User: The target is a TetR family transcriptional regulator from Xenorhabdus thuongxuanensis, possibly just one domain of it.

Target sequence: MKQAKTAKVAIELLMYDSAKRLAQPDKPSGCMLITATMNGSKQIEEVYHNVQEKRQNYQAILLKRMQQGIDDGDIAPDAPIHAMVDFYITVINGLTIQACDGANLDRLNQVIFNAIQAWPIFNGSIAH

The binder is a nanobody, numbered sequentially along its chain rather than by an antibody scheme.

Starting design: EVQLVESGGGLVQAGGSLRLSCVASGITVLYSILAWYRQPPGNERDWVATIRAGTTEYADSVKGRFTVSRDNAKNTLYLQMNSLEPEDTATYYCWDYFYDIWGQGTLVTVSS

Where does it sit?

Expert: Every structure and binding effect here is computed, not measured. The site is a helical surface, with the target's E12, Y16, D17 and K20 on one stretch and L105, D106, N109, Q110, F113 and I116 on another. All three of the nanobody's CDR loops reach it.

User: The starting design is our working design for now. In its CDR2, A53 rests against the target's I116, while T56 and E57 make no steady contact. Is A53G/T56I/E57K a gain-of-affinity variant?

Expert: No, predicted affinity falls sharply, and the model cannot place the variant reliably. Glycine removes a methyl group from a hydrophobic contact, but the other changes could also be responsible.

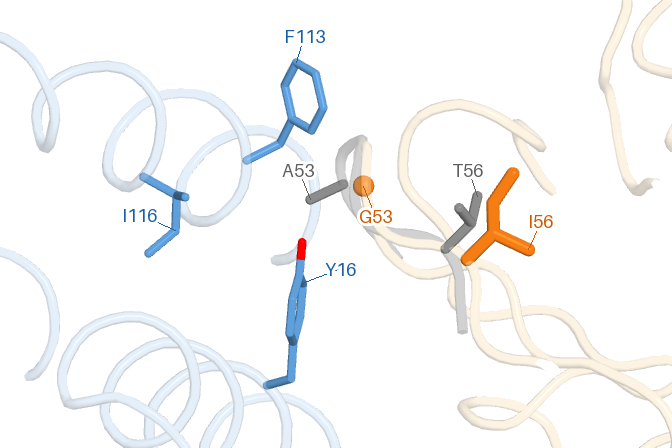
A53G and T56I near the target's Y16, F113 and I116, with old side chains gray, new ones orange and target residues blue. Each close-up shows one of several predicted models, with close polar atoms joined by dashes; a bond that most other predictions lack is treated as absent in the text.

User: The binder's G54 has no steady partner. Its Y97, in CDR3, hydrogen bonds to the target's D17 and lies along K20, bonding to it through the backbone. Is binding worse or better with G54K/Y97F?

Expert: Much worse in the prediction, with no dependable placement. Phenylalanine lacks the hydroxyl that can bond to D17, a plausible cost, though the lysine's effect cannot be separated from it.

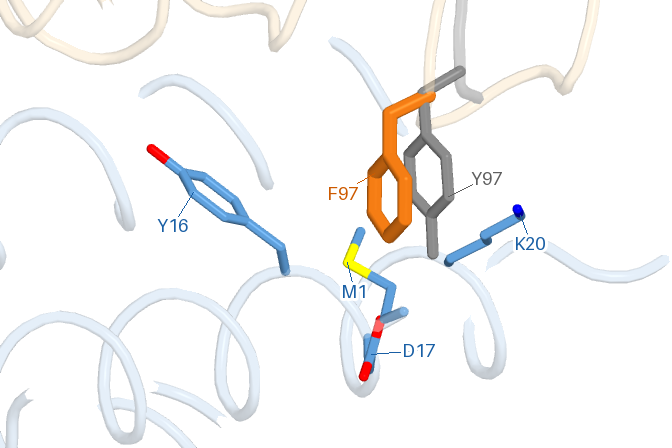
Y97F beside the target's M1, Y16, D17 and K20.

User: I33, in CDR1, leans on the target's Y16. True or false: I33L would outperform the working design.

Expert: False, the two are predicted to roughly tie. Leucine keeps the Y16 contact, and the binder's Y97 now touches that ring too. Either hydrophobic shape seems to serve here, and the working design stays.

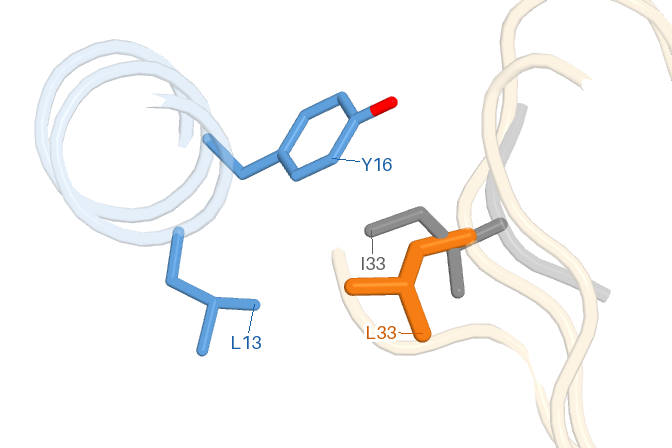
I33L with the target's L13 and Y16.

User: The binder's T28 hydrogen bonds to the target's D106, L30 touches F113, and F98 nestles among Y16, K20, L105 and N109. Does binding survive T28A/L30K/F98Y intact?

Expert: No, predicted binding weakens greatly, and no reliable arrangement emerges. The variant removes a hydroxyl near an aspartate, puts a charge by an aromatic ring and enlarges a surrounded side chain. Any of these might hurt.

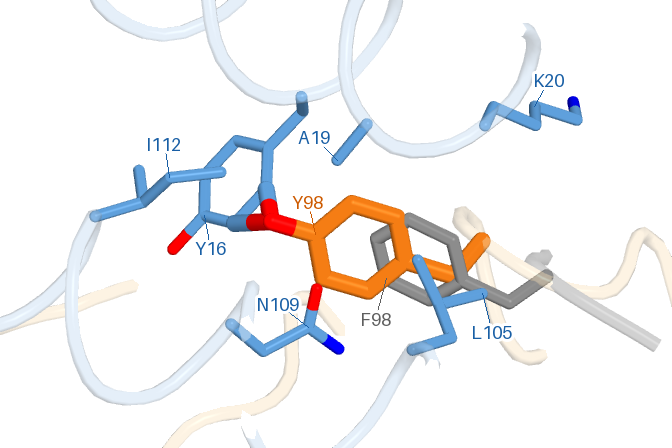
F98Y among the target's Y16, A19, K20, L105, N109 and I112.

User: Y31, in CDR1, lies across the target's N109, Q110 and F113. Does Y31I improve binding?

Expert: No, it makes predicted binding far worse, and the nanobody's position becomes uncertain. A branched hydrophobic side chain apparently cannot stand in for the flat ring in this setting.

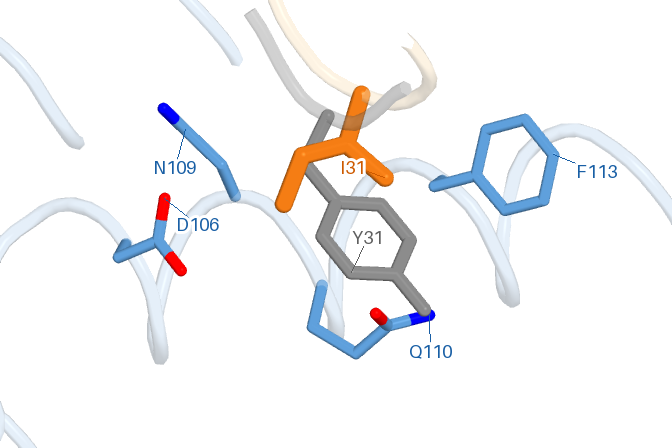
Y31I near the target's D106, N109, Q110 and F113.

User: Is Y31R, replacing the same ring over the target's N109, Q110 and F113, a gain-of-affinity change?

Expert: No, computed affinity drops steeply, again without a trustworthy placement. Arginine can stack on aromatic rings and pair with aspartates, but having F113 and D106 nearby does not seem to be enough.

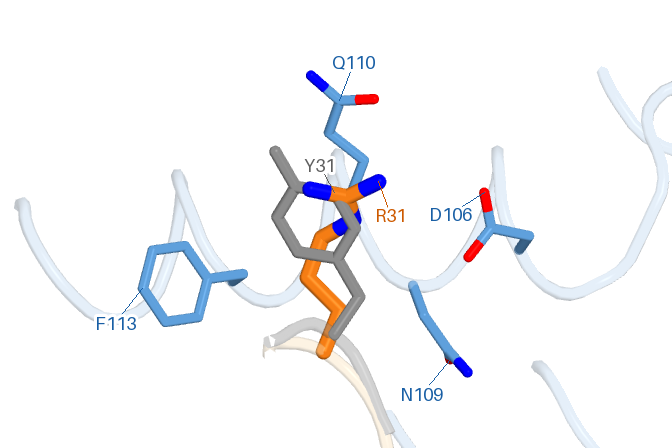
Y31R near the target's D106, N109, Q110 and F113.

User: The binder's T55 only grazes the target's E12, while Y97 engages D17 and K20. Is binding worse or better with T55N/Y97E?

Expert: Worse, as modelled, and the binding geometry is unresolved. Glutamate could pair with K20, but D17 may repel it, and the ring is gone. What T55N contributes is unknown.

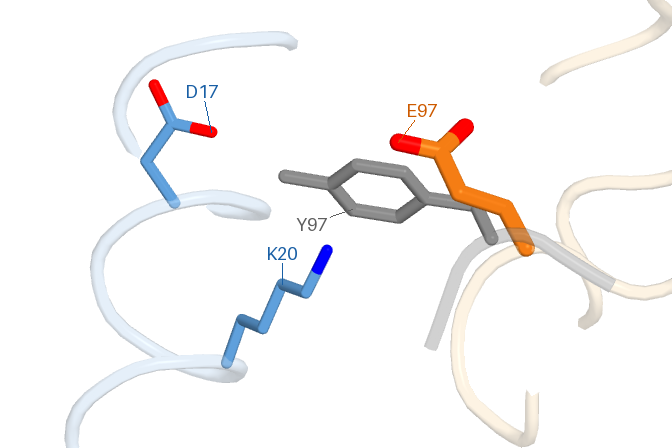
Y97E beside the target's D17 and K20.

User: The binder's I33 touches the target's Y16, and G54 has no lasting contact. True or false: I33V/G54N would outperform the working design.

Expert: True, it is predicted to bind better. Valine still reaches Y16, and N54 adds a hydrogen bond to the target's Q117. That new bond is a likely reason, although neither change is tested alone. Both enter the working design.

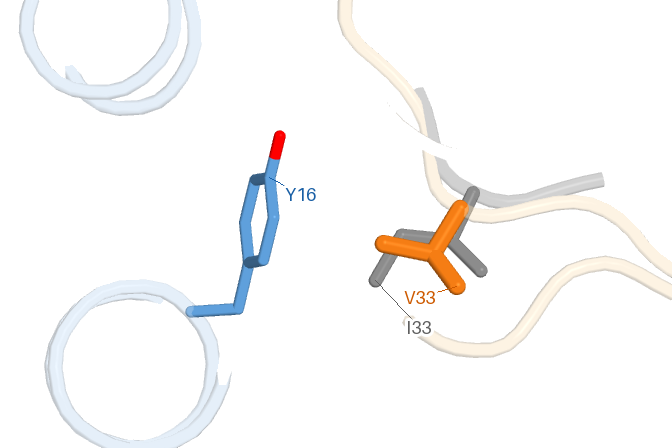
I33V against the target's Y16.

User: The binder's Y31 covers the target's N109, Q110 and F113, A53 now touches F113 and I116, and Y97 holds D17 and K20. Does binding survive Y31W/A53H/Y97Q intact?

Expert: No, it is expected to weaken severely, and the model finds no convincing fit. Larger rings at 31 and 53 may crowd F113, while glutamine gives up the ring at 97.

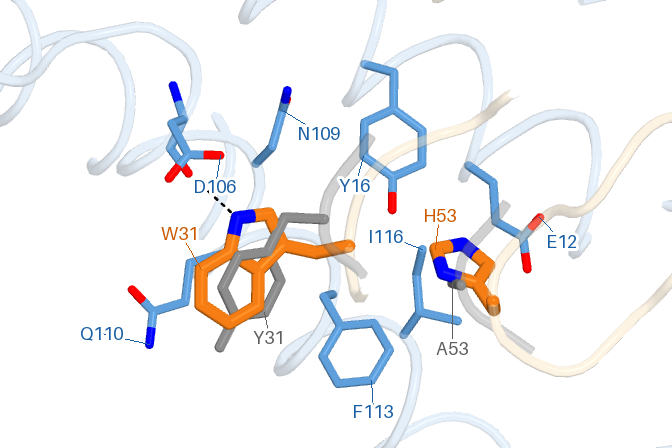
Y31W and A53H with the target's E12, Y16, D106, N109, Q110, F113 and I116.

User: F98, in CDR3, contacts the target's Y16, K20, L105 and N109. Does F98S improve binding?

Expert: Yes, in the prediction. Serine keeps the L105 contact and hydrogen bonds to N109. The binder's Y99 gains a bond to the backbone of the target's D106, and T28's backbone bonds to D106 too. A small polar residue may let the loops settle closer, so the ring's many contacts need not have been a net benefit. F98S is carried forward.

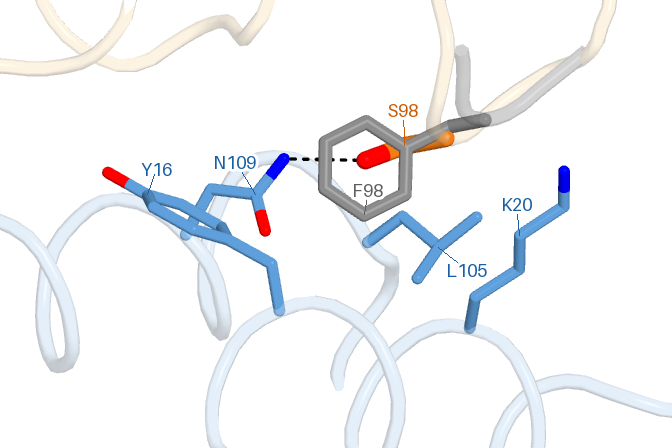
F98S among the target's Y16, K20, L105 and N109.

User: The binder's I27 just brushes the target's D106, Y31 spans N109, Q110 and F113, and Y97 bonds to D17 and K20. Is I27V/Y31T/Y97S a gain-of-affinity variant?

Expert: No, predicted affinity is much lower. V27 still brushes D106, but T31 loses N109, and S97 keeps only the backbone bond to K20. The binder's A53 also leaves F113. A new bond from T55 to the target's E12 apparently cannot offset these losses.

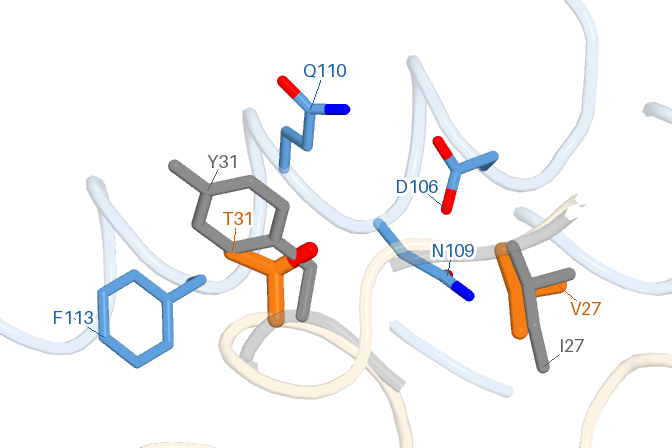
Y31T and I27V near the target's D106, N109, Q110 and F113.

User: The binder's Y99 touches the target's L105 and bonds to the D106 backbone, and Y31 still lies over N109, Q110 and F113. Is binding worse or better with Y31L/Y99M?

Expert: Worse, by computation. L31 touches Q110 and F113 and makes a backbone bond to N109. M99 keeps L105 but loses the D106 bond, and the binder's S98 stops bonding to N109. Those losses may outweigh the new contacts of Y97 with D17 and S98 with K20.

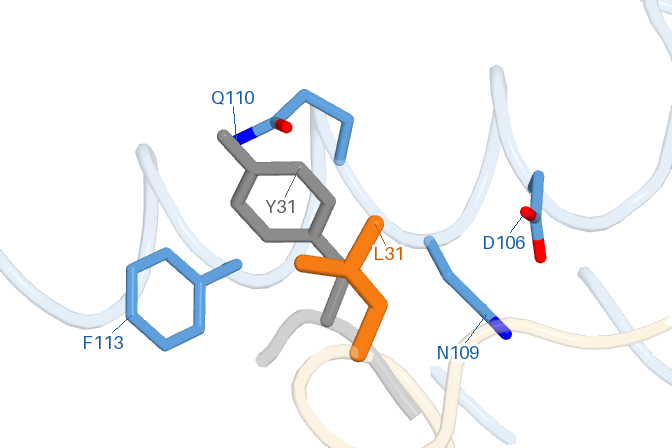
Y31L with the target's D106, N109, Q110 and F113.

User: The binder's N54 bonds to the target's Q117, and Y97 to D17 and K20. True or false: N54R/Y97S would outperform the working design.

Expert: False, it is predicted to underperform by a wide margin. R54 still bonds to Q117 and S97 to K20, but the D17 bond and the ring's contact with K20 vanish. That points toward position 97, without clearing the arginine.

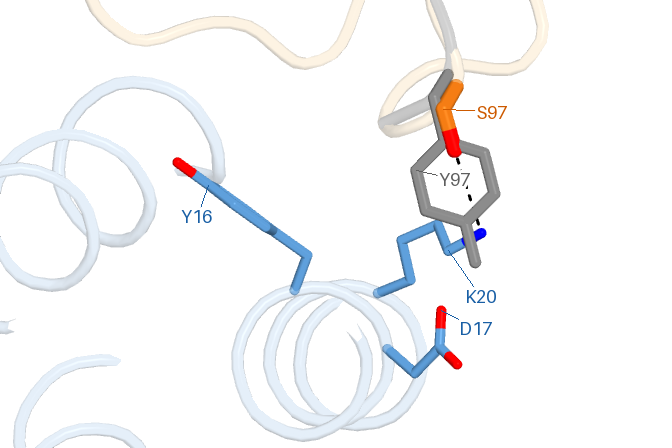
Y97S beside the target's Y16, D17 and K20.

User: The binder's Y31 sits over the target's N109, Q110 and F113, T55 skims E12, and Y97 meets D17 and K20. Does binding survive Y31N/T55H/Y97Q intact?

Expert: No, modelled binding weakens drastically, with no credible docking. The amides can hydrogen bond but may not replace the tyrosines' broad surfaces. The blame cannot be divided among the changes.

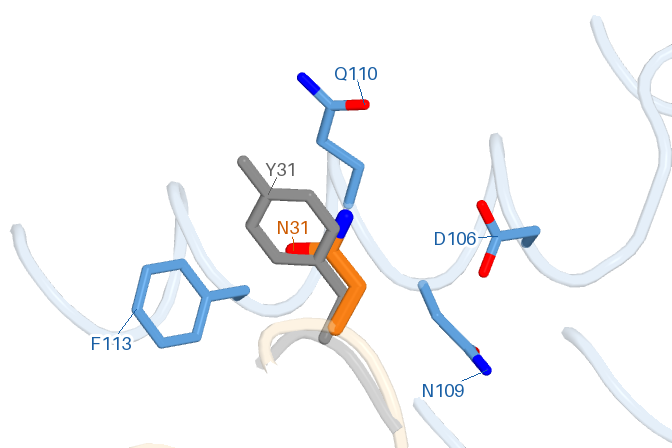
Y31N, laid onto the earlier design's pose, near the target's D106, N109, Q110 and F113.

User: In CDR1, T28 bonds to the target's D106, Y31 covers N109, Q110 and F113, and V33 touches Y16. Does T28H/Y31G/V33L improve binding?

Expert: Yes, predicted binding improves. H28 keeps the D106 bonds, adds one to Q110 and presses against both residues. G31's backbone bonds to Y16, and L33 touches E12 as well as Y16. Elsewhere on the binder, I27 settles against D106, R52 shifts from L13 and Y16 toward V9 and E12, and N54 releases Q117.

Removing the side chain at 31 may let the loop reseat while histidine takes over Q110. No change earns the credit alone, and all three join the working design.

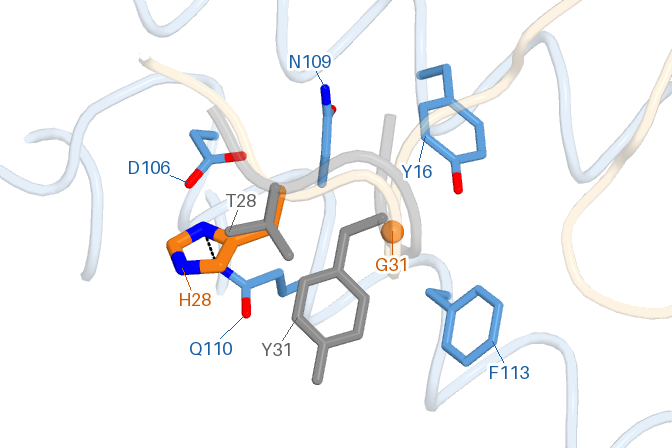
Y31G and T28H with the target's Y16, D106, N109, Q110 and F113.

User: The binder's L33 touches the target's E12 and Y16, and N54 now bonds to K8 and the I116 backbone. Is L33I/N54G a gain-of-affinity variant?

Expert: No, expected affinity falls a long way, and the placement is unreliable. Glycine cannot make asparagine's side-chain bonds. Isoleucine and leucine tied earlier, which casts suspicion on N54G, but the reseated loop could be more selective.

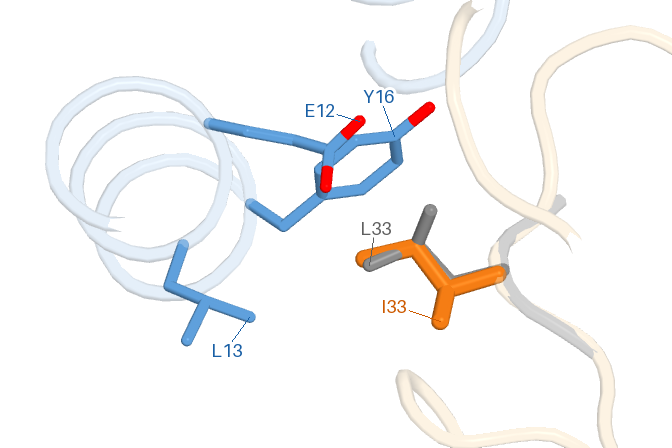
L33I, laid onto the earlier design's pose, by the target's E12, L13 and Y16.

User: The binder's G31 bonds through its backbone to the target's Y16. Is binding worse or better with G31E?

Expert: Far worse, according to the model. E31 keeps that bond and touches Q110 and F113, but the binder's H28 loses Q110 and I27 no longer rests on D106. The added side chain seems to displace histidine, and its charge may be unwelcome near D106.

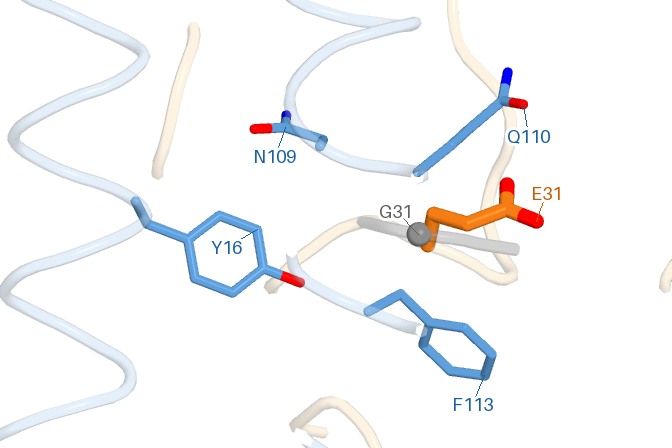
G31E among the target's Y16, N109, Q110 and F113.

User: The binder's I27 rests on the target's D106, and Y97 now lies against L13, Y16 and D17, still bonding to D17. True or false: I27P/Y97R would outperform the working design.

Expert: False, it is predicted to fall far short, with no settled position. Arginine might pair with D17 but could fit the L13 and Y16 surface poorly, and proline may distort CDR1.

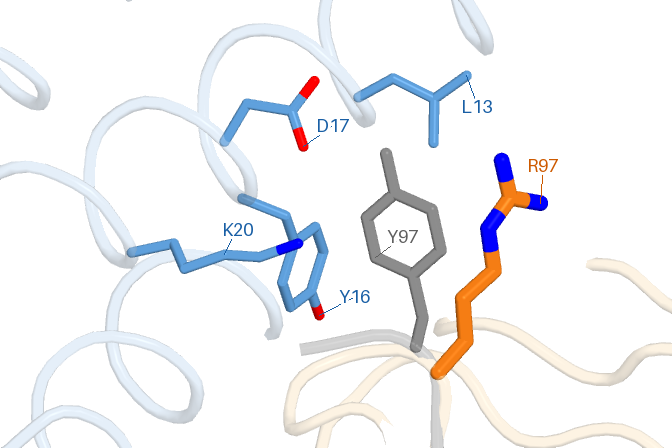
Y97R, laid onto the earlier design's pose, near the target's L13, Y16, D17 and K20.

User: Which design is best overall?

Expert: The one carrying T28H/Y31G/I33L/G54N/F98S. It is predicted to bind far better than the start, though its modelled interface is only moderately certain.

Final design: EVQLVESGGGLVQAGGSLRLSCVASGIHVLGSLLAWYRQPPGNERDWVATIRANTTEYADSVKGRFTVSRDNAKNTLYLQMNSLEPEDTATYYCWDYSYDIWGQGTLVTVSS

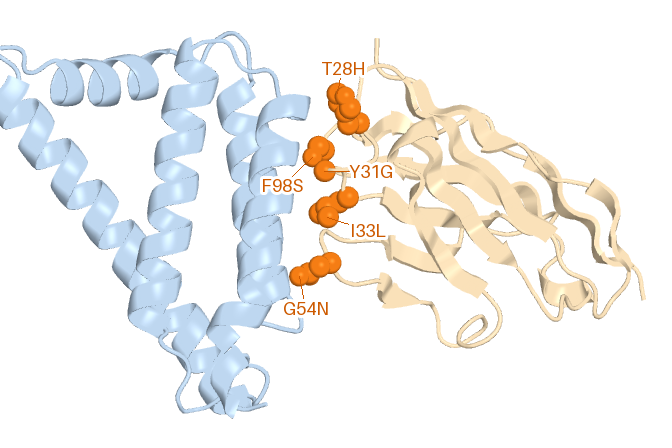
The whole final complex, with the target pale blue, the binder pale orange and side chains that differ from the start as orange spheres.

User: What does this target want from a binder?

Expert: The predictions favor hydrogen bonds around a few hydrophobic contacts. In CDR1, that means histidine at 28 for the target's D106 and Q110, together with glycine at 31 and a hydrophobic residue at 33 against Y16. The binder's L30 and A53 cover F113, with A53 also touching I116. In CDR2, R52 forms a salt bridge with the target's E12, and asparagine at 54 reaches K8 and the I116 backbone.

In CDR3, they favor tyrosine at 97 for the target's L13, Y16 and D17, serine at 98 for N109, and tyrosine at 99 for L105 and the D106 backbone. F98S is the only predicted gain traced to a single change.

They disfavor the phenylalanine at 98, charged residues at 31, and swapping Y31 for another side chain in the earlier loop. Replacing Y97 also looks risky: every variant doing so is predicted to bind worse, although each carries other changes too.